# Mutations in a nanobody designed against a YlbF family regulator

The target was a YlbF family regulator from Bacillota, possibly a single domain of it.

Target sequence: MTSEEIIKMAFELGNAVAQSEEIEGLKASQARVSQDHIAYDLIMSYQDAKSKMENKLQDGLSLGQAEQANLKNLEQELKSNSIINELMAAQEKFDNLMQAVYFAMNQALSGGCSSGCDSCGGSCNM

Starting nanobody, numbered sequentially along the chain: QVQLQESGGGLVQAGGSLRLSCAASGSSFSSYITGWYRQAPGKQRELVAVIQDGSESYADSVKGRFTISRDNAKNTVYLQMDSLRPEDTAVYYCNALSMNRFFQPYWGQGTQVTVSS

Predicted structure:
Amino acid sequence: MTSEEIIKMAFELGNAVAQSEEIEGLKASQARVSQDHIAYDLIMSYQDAKSKMENKLQDGLSLGQAEQANLKNLEQELKSNSIINELMAAQEKFDNLMQAVYFAMNQALSGGCSSGCDSCGGSCNM
Amino acid sequence: QVQLQESGGGLVQAGGSLRLSCAASGSSFSSYITGWYRQAPGKQRELVAVIQDGSESYADSVKGRFTISRDNAKNTVYLQMDSLRPEDTAVYYCNALSMNRFFQPYWGQGTQVTVSS
């Protein structure tokens, strides 16, 4: 099989994922976020605060009281925002699909049957 | 990962127009929610407009005057600003938000818009 044929198969897989219910749900949830400036700005504010915390911890520093309170408030606002919760659920469904795709590819590369039960005629080591 | 570069800022008289551009490199813009923020001197950053896949939204202060658009082929987001007012004076920042589980934000360096009376 040529490299060009392999790349064509990868493109066909990409097209199949692009037509999945998981992508459709993710696109719908992203559209709702883009229409709600409160939700969008909340995500951006949380990510900025989280990045500052991660940089400080990497440098051996700690957060001040005001910074800790702000991060806690943003986390609570995220958890209570229904648009963000729908986005998180849709993202998780899509991540699960992609993880299953990567797992299947790795199974095929590793000799298929030795790592699980699949299309090897049902006679896996399990 | 994406890198963002704004252009098109400058000095304009009240009632005038400007078009800001935000070019992306390193990754396709089509996988991101993208938007514009602005920050006036001494003020908090303000979300101005957001676009994703033909879905657009605007801050109340700019509705009817500003239009966000995206050209995926050029990997560029635009902000058309019409009927400009002195209060629109700010540094304008392009941003992109990855909608994967990490919600990774990306920011441009900003472009100055100054509206004279």
């Amino acid at each position: 099989m040529t490299s060009e044929e392999i790349i064509k198969m990868a493109f066909e897989l990409g097209n199949a994922v692009a037509q999945s219910e998981e992508i459709e749900g993710l696109k719908a949830s992203q559209a709702r976020v883009s229409q709600d400036h409160i939700a969008y700005d909340l995500i951006m504010s949380y990510q900025d605060a989280k990045s500052k915390m991660e940089n400080k911890l990497q440098d051996g520093l700690s957060l001040g009281q005001a910074e800790q309170a702000n991060l806690k408030n943003l986390e609570q606002e995220l958890k209570s925002n229904s648009i963000i919760n729908e986005l998180m659920a849709a993202q998780e469904k899509f991540d699960n699909l992609m993880q299953a795709v990567y797992f299947a590819m790795n199974q095929a590369l590793s000799g298929g049957c030795s790592s699980g039960c699949d299309s090897c005629g049902g006679s896996c080591n399990m | 990962q994406v890198q963002l570069q704004e252009s098109g800022g400058g000095l304009v008289q009240a009632g005038g127009s400007l078009r800001l551009s935000c070019a992306a490199s390193g990754s396709s813009f089509s996988s991101y929610i993208t938007g514009w923020y602005r920050q006036a001197p001494g003020k908090q950053r303000e979300l101005v407009a957001v676009i994703q896949d033909g879905s657009e939204s605007y801050a109340d202060s700019v509705k009817g005057r500003f239009t966000i658009s995206r050209d995926n082929a050029k990997n560029t987001v635009y902000l058309q600003m019409d009927s400009l007012r002195p209060e629109d004076t700010a540094v304008y920042y392009c941003n992109a938000l990855s909608m994967n589980r990490f919600f990774q934000p990306y920011w441009g360096q900003g472009t100055q818009v100054t509206v004279s009376s």

All structures and binding outcomes here were computed, and none was measured.

## Round 1: Glu56 to Thr

Binder Glu56, in CDR2, hydrogen-bonded through its backbone to target Gln35. Mutating it to Thr produced predicted binding equivalent to that of the starting design, which remained the working design. The backbone bond survived, probably because it did not depend on the side chain.

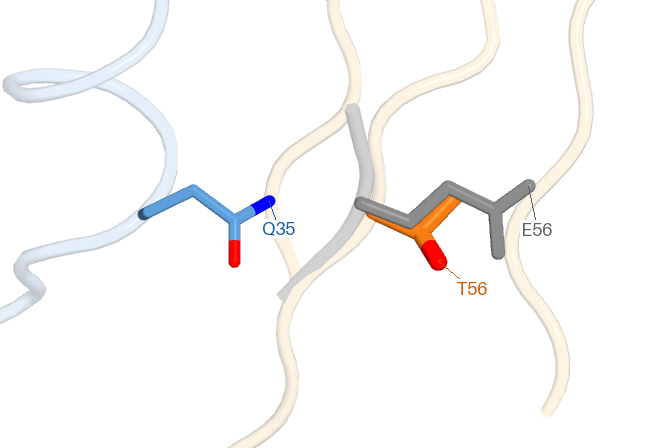
Glu56 to Thr beside target Gln35, with the old side chain gray, the new one orange and the target blue. Here and below, any dashes link polar atoms that lie close in one sampled model; only those that persist from model to model count as bonds in the text.

## Round 2: Ser57 to Ala

Binder Ser57, in CDR2, hydrogen-bonded to target His37 and the Ser34 backbone, and rested against Gln35. The binder bearing Ala was predicted to stick far worse than the working design. No reliable bound arrangement emerged. Since Ala lacks only the hydroxyl, that group was probably an important anchor.

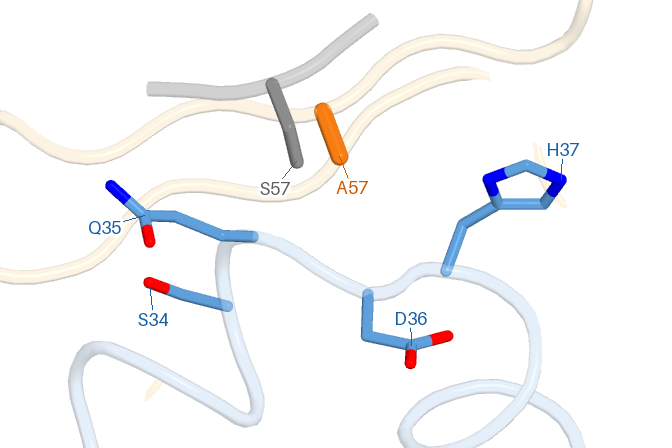
Ser57 to Ala with target Ser34, Gln35, Asp36 and His37.

## Round 3: Leu97 to Phe

Binder Leu97, in CDR3, lay against target Tyr40, Ile43 and Met44. Predicted affinity after mutation to Phe stood about level with the working design's, so Leu stayed. The ring touched the same residues, suggesting that this hydrophobic patch accepted either shape.

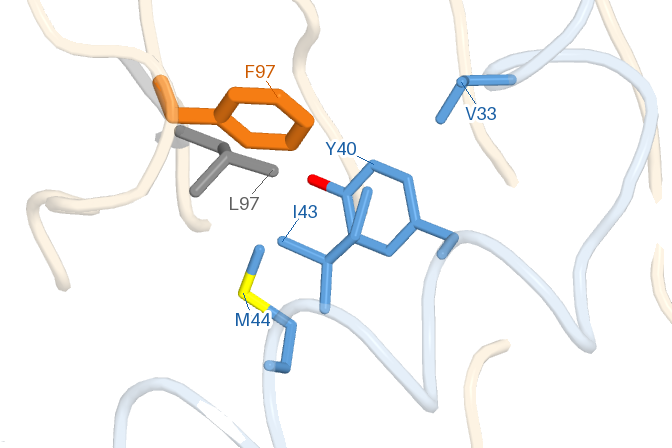
Leu97 to Phe with target Val33, Tyr40, Ile43 and Met44.

## Round 4: Asn95 to Tyr

Binder Asn95, in CDR3, hydrogen-bonded to target Tyr40 and packed against it and Met44. Predicted binding after mutation to Tyr was sharply reduced. The complex could not be modelled with confidence, perhaps because there was no room for a large ring beside target Tyr40.

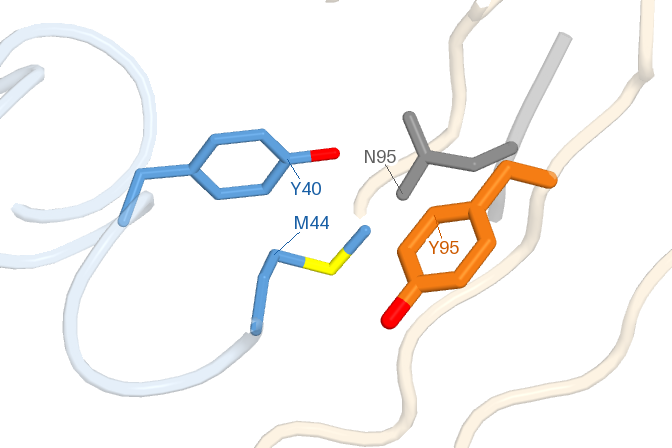
Asn95 to Tyr with target Tyr40 and Met44.

## Round 5: Met99 to Thr

Binder Met99, in CDR3, touched target Gln30 and Leu87. Thr in its place produced tighter predicted binding, and this became the working design. Thr kept the Leu87 contact and added hydrogen bonds to target Gln30 and Gln91. A short side chain with both a methyl and a hydroxyl probably suited this mixed surface, although the salt bridge from binder Arg45 to target Asp48 disappeared.

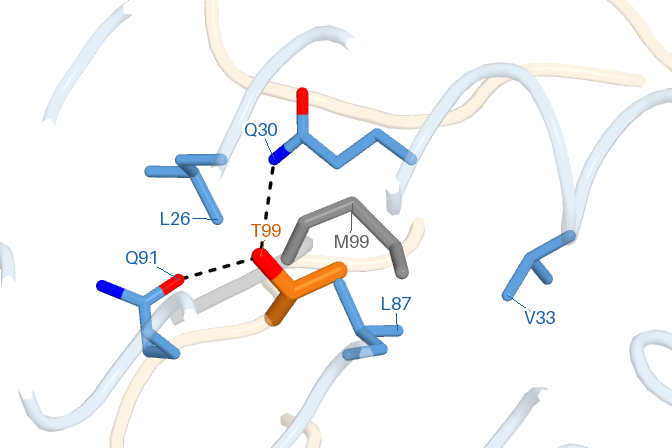
Met99 to Thr with target Leu26, Gln30, Val33, Leu87 and Gln91.

## Round 6: Asn100 to Leu

Binder Asn100, in CDR3, made a backbone hydrogen bond to target Gln91. The binder bearing Leu was predicted to stick worse than the working design, so Asn stayed. Leu kept that bond and reached target Leu26 and Phe94, but the bonds from binder Thr99 to target Gln91 and from binder Phe102 to target Gln47 were lost. The new packing may have pulled the loop out of position.

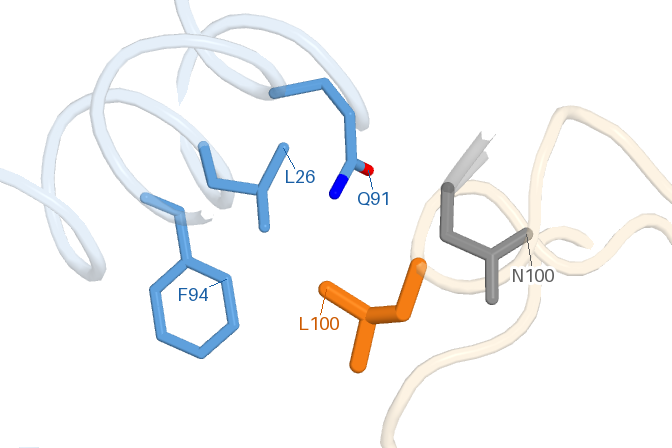
Asn100 to Leu with target Leu26, Gln91 and Phe94.

## Round 7: Gln52 to Phe

Binder Gln52, in CDR2, touched and hydrogen-bonded to target Gln30. Predicted affinity after mutation to Phe stood above the working design's, and Phe52 was carried forward with Thr99. The ring spread across target Lys27, Gln30 and Ala31. Covering more of this helix apparently outweighed the lost hydrogen bond.

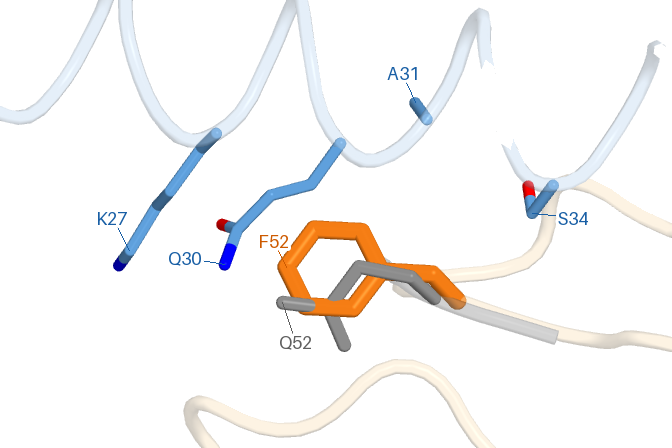
Gln52 to Phe with target Lys27, Gln30, Ala31 and Ser34.

## Round 8: Val50 to Leu

Binder Val50, in CDR2, sat against target Ser34 and Tyr40. Predicted binding after mutation to Leu improved, and Leu50 joined the working design. The longer side chain also reached target His37, which Val had touched in the starting design, and binder Tyr37 now packed against target Tyr40. The extra carbon likely filled the space between the target's rings more completely.

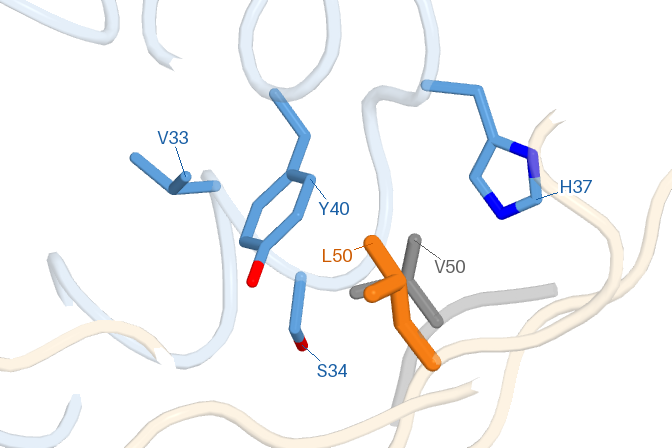
Val50 to Leu with target Val33, Ser34, His37 and Tyr40.

## Round 9: Leu50 to Gly

Binder Leu50 contacted target Ser34, His37 and Tyr40. Replacing it with Gly produced looser predicted binding than the working design, so Leu stayed. Gly hardly reached those residues, and binder Tyr37 and Leu47 each lost a packing contact. Removing the side chain probably left a gap.

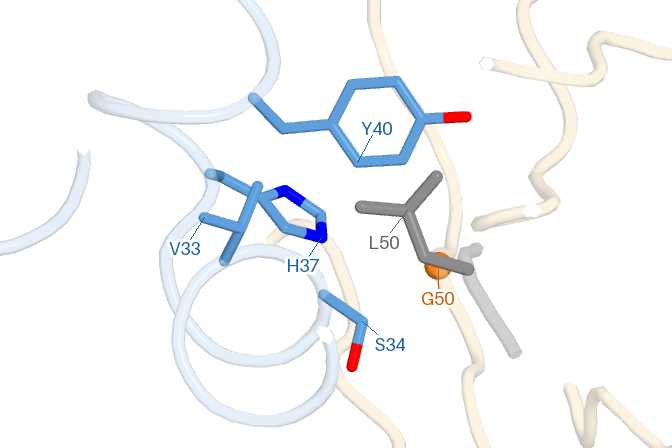
Leu50 to Gly with target Val33, Ser34, His37 and Tyr40.

## Round 10: Phe102 to Gly

Binder Phe102, in CDR3, met the target through a backbone hydrogen bond to Gln47. The binder bearing Gly was predicted to stick about as well as the working design, which was retained. The bond persisted, suggesting that the ring contributed little.

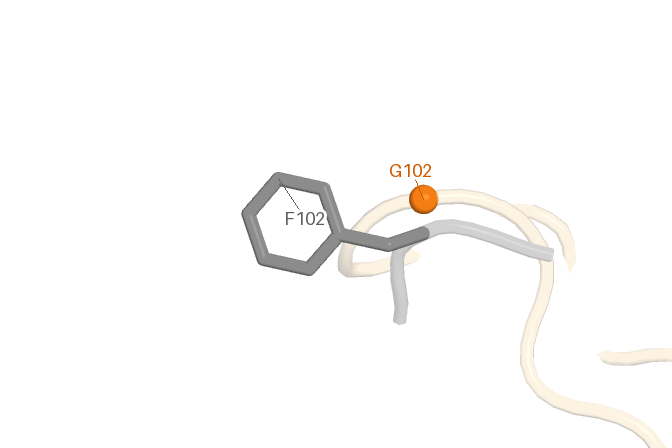
Phe102 to Gly, with no target residue close enough to be drawn.

## Round 11: Ser31 to Thr

Binder Ser31, in CDR1, hydrogen-bonded through its backbone to target Gln30. Predicted affinity with Thr stood roughly level with the working design's, and Ser stayed. The bond was preserved, and the added methyl found no target contact.

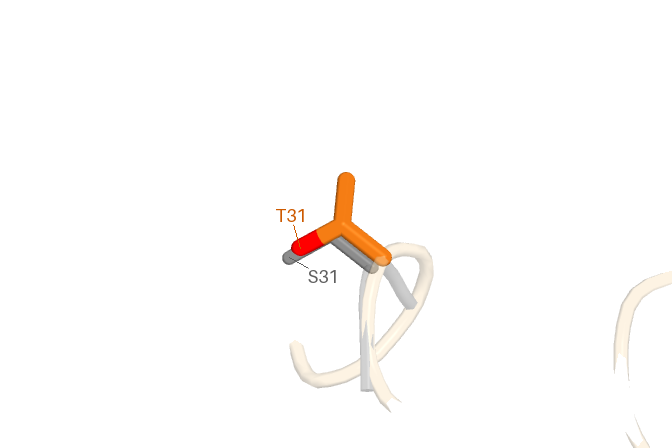
Ser31 to Thr, with no target residue near enough to be shown.

## Round 12: Asp53 to Leu

Binder Asp53, in CDR2, only grazed target Lys27. Predicted binding after mutation to Leu was greatly reduced, and Asp stayed. The binder docked differently, with Leu against target Gln30, Val33 and Ser34. The faint original contact did not explain so large a change, though Asp may have supported the loop's shape.

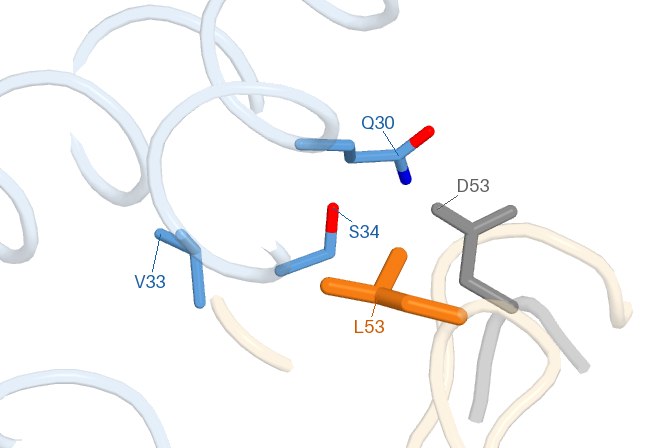
Asp53 to Leu with target Gln30, Val33 and Ser34, the old binder overlaid on the new pose.

## Round 13: Phe52 to Asp

Binder Phe52 covered target Lys27, Gln30 and Ala31. Mutating it to Asp produced looser predicted binding than the working design, so Phe stayed. Asp touched target Gln30 and hydrogen-bonded to it and the Ala31 backbone, but lost Lys27. As with Gln earlier, polar bonds seemed to be worth less here than a broad nonpolar face.

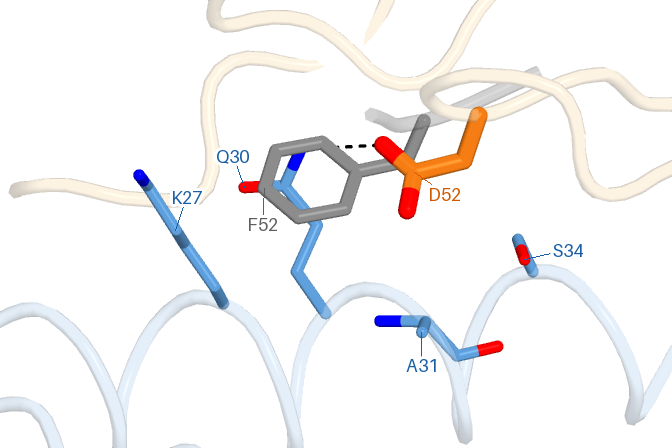
Phe52 to Asp with target Lys27, Gln30, Ala31 and Ser34.

## Round 14: Asn95 to Ile

In the working design, binder Asn95 both touched and hydrogen-bonded to target Tyr40. The binder bearing Ile was predicted to stick worse, and Asn stayed. Ile still touched Tyr40 but could not form the bond, and binder Tyr37, Leu47 and Leu97 each lost a contact. Together with the Tyr result, this suggested a need for a compact polar side chain.

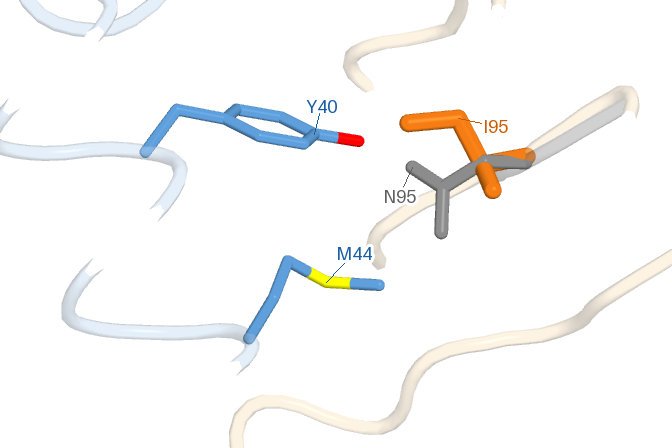
Asn95 to Ile with target Tyr40 and Met44.

## Round 15: Asn95 to Tyr

Binder Asn95, still bonded to target Tyr40, was mutated to Tyr again, now alongside Leu50, Phe52 and Thr99. Predicted affinity stood far below the working design's. Once more no dependable pose was found, so those mutations had apparently not made room for the ring.

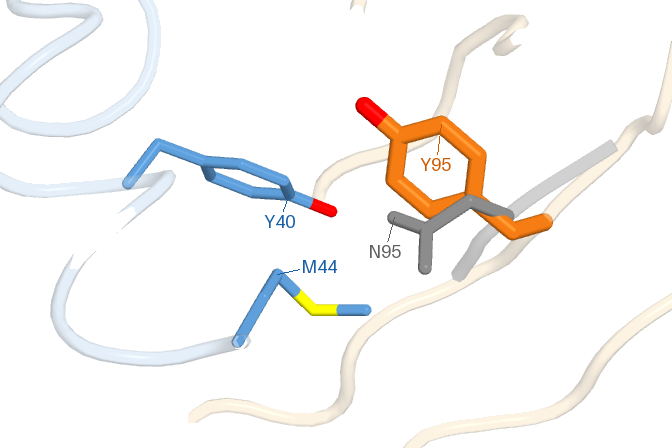
Asn95 to Tyr with target Tyr40 and Met44.

## Round 16: Phe102 to His

Binder Phe102, whose backbone bonded to target Gln47, was mutated to His. Predicted binding was essentially unchanged, and Phe stayed. As with Gly, the bond held, again implying that the side chain mattered little.

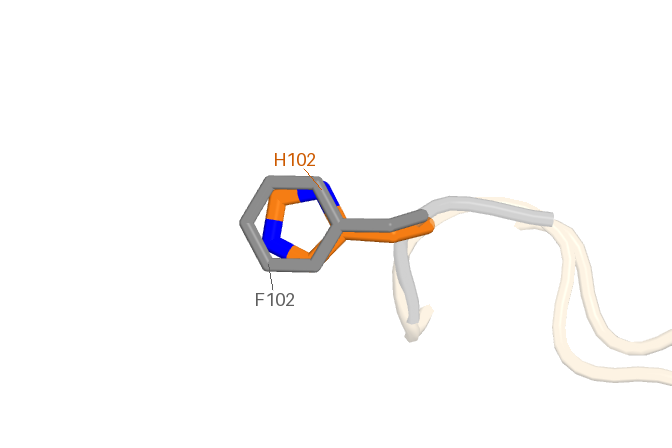
Phe102 to His, with no target residue close enough to be drawn.

## Round 17: Leu50 to Lys

Binder Leu50 nestled against target Ser34, His37 and Tyr40. Lys in its place produced far looser predicted binding than the working design, so Leu stayed. Lys touched target Ser34 and Tyr40 and hydrogen-bonded to His37 and the Ser34 backbone, while binder Asn95 lost its packing against Tyr40. The new bonds probably could not repay the cost of burying a charge.

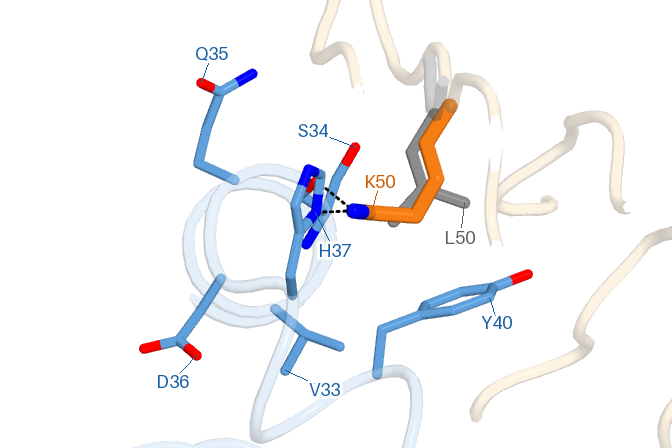
Leu50 to Lys with target Val33, Ser34, Gln35, Asp36, His37 and Tyr40.

## The final design and what the predictions favored

The best design combined Val50 to Leu, Gln52 to Phe and Met99 to Thr. It was predicted to bind far better than the starting nanobody, with a confidently modelled interface.

Final sequence: QVQLQESGGGLVQAGGSLRLSCAASGSSFSSYITGWYRQAPGKQRELVALIFDGSESYADSVKGRFTISRDNAKNTVYLQMDSLRPEDTAVYYCNALSTNRFFQPYWGQGTQVTVSS

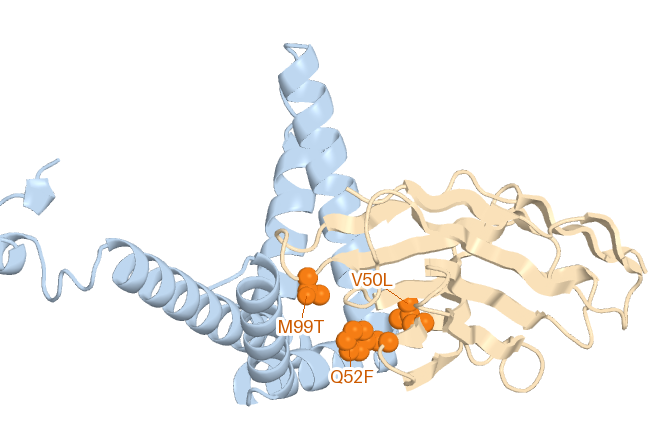
The final complex, with the target pale blue, the binder pale orange and the side chains that differ from the start as orange spheres.

The modelled interface centered on target Tyr40, surrounded by binder Ile33, Tyr37, Leu47, Leu50, Asn95 and Leu97. Binder Phe103 covered target Ile43, Leu87 and Met88, and binder Pro105 and Trp107 lay against target Met44, though these three binder positions were never mutated.

The predictions favored nonpolar side chains at three binder positions: Leu at 50 beside target His37 and Tyr40, Phe at 52 over target Lys27, Gln30 and Ala31, and either Leu or Phe at 97. They favored small polar ones at three others: Ser57 for target Ser34 and His37, Asn95 for target Tyr40, and Thr99 for target Gln30 and Gln91. Binder positions 31, 56 and 102 made contact through the backbone and tolerated the substitutions tried.

The predictions most strongly disfavored removing the hydroxyl at binder position 57, or placing Tyr at 95, Lys at 50 or Leu at 53. Gly at 50, Asp at 52, Ile at 95 and Leu at 100 carried smaller predicted costs. New contacts did not ensure better predicted binding when they came with a likely buried charge or the loss of neighboring bonds.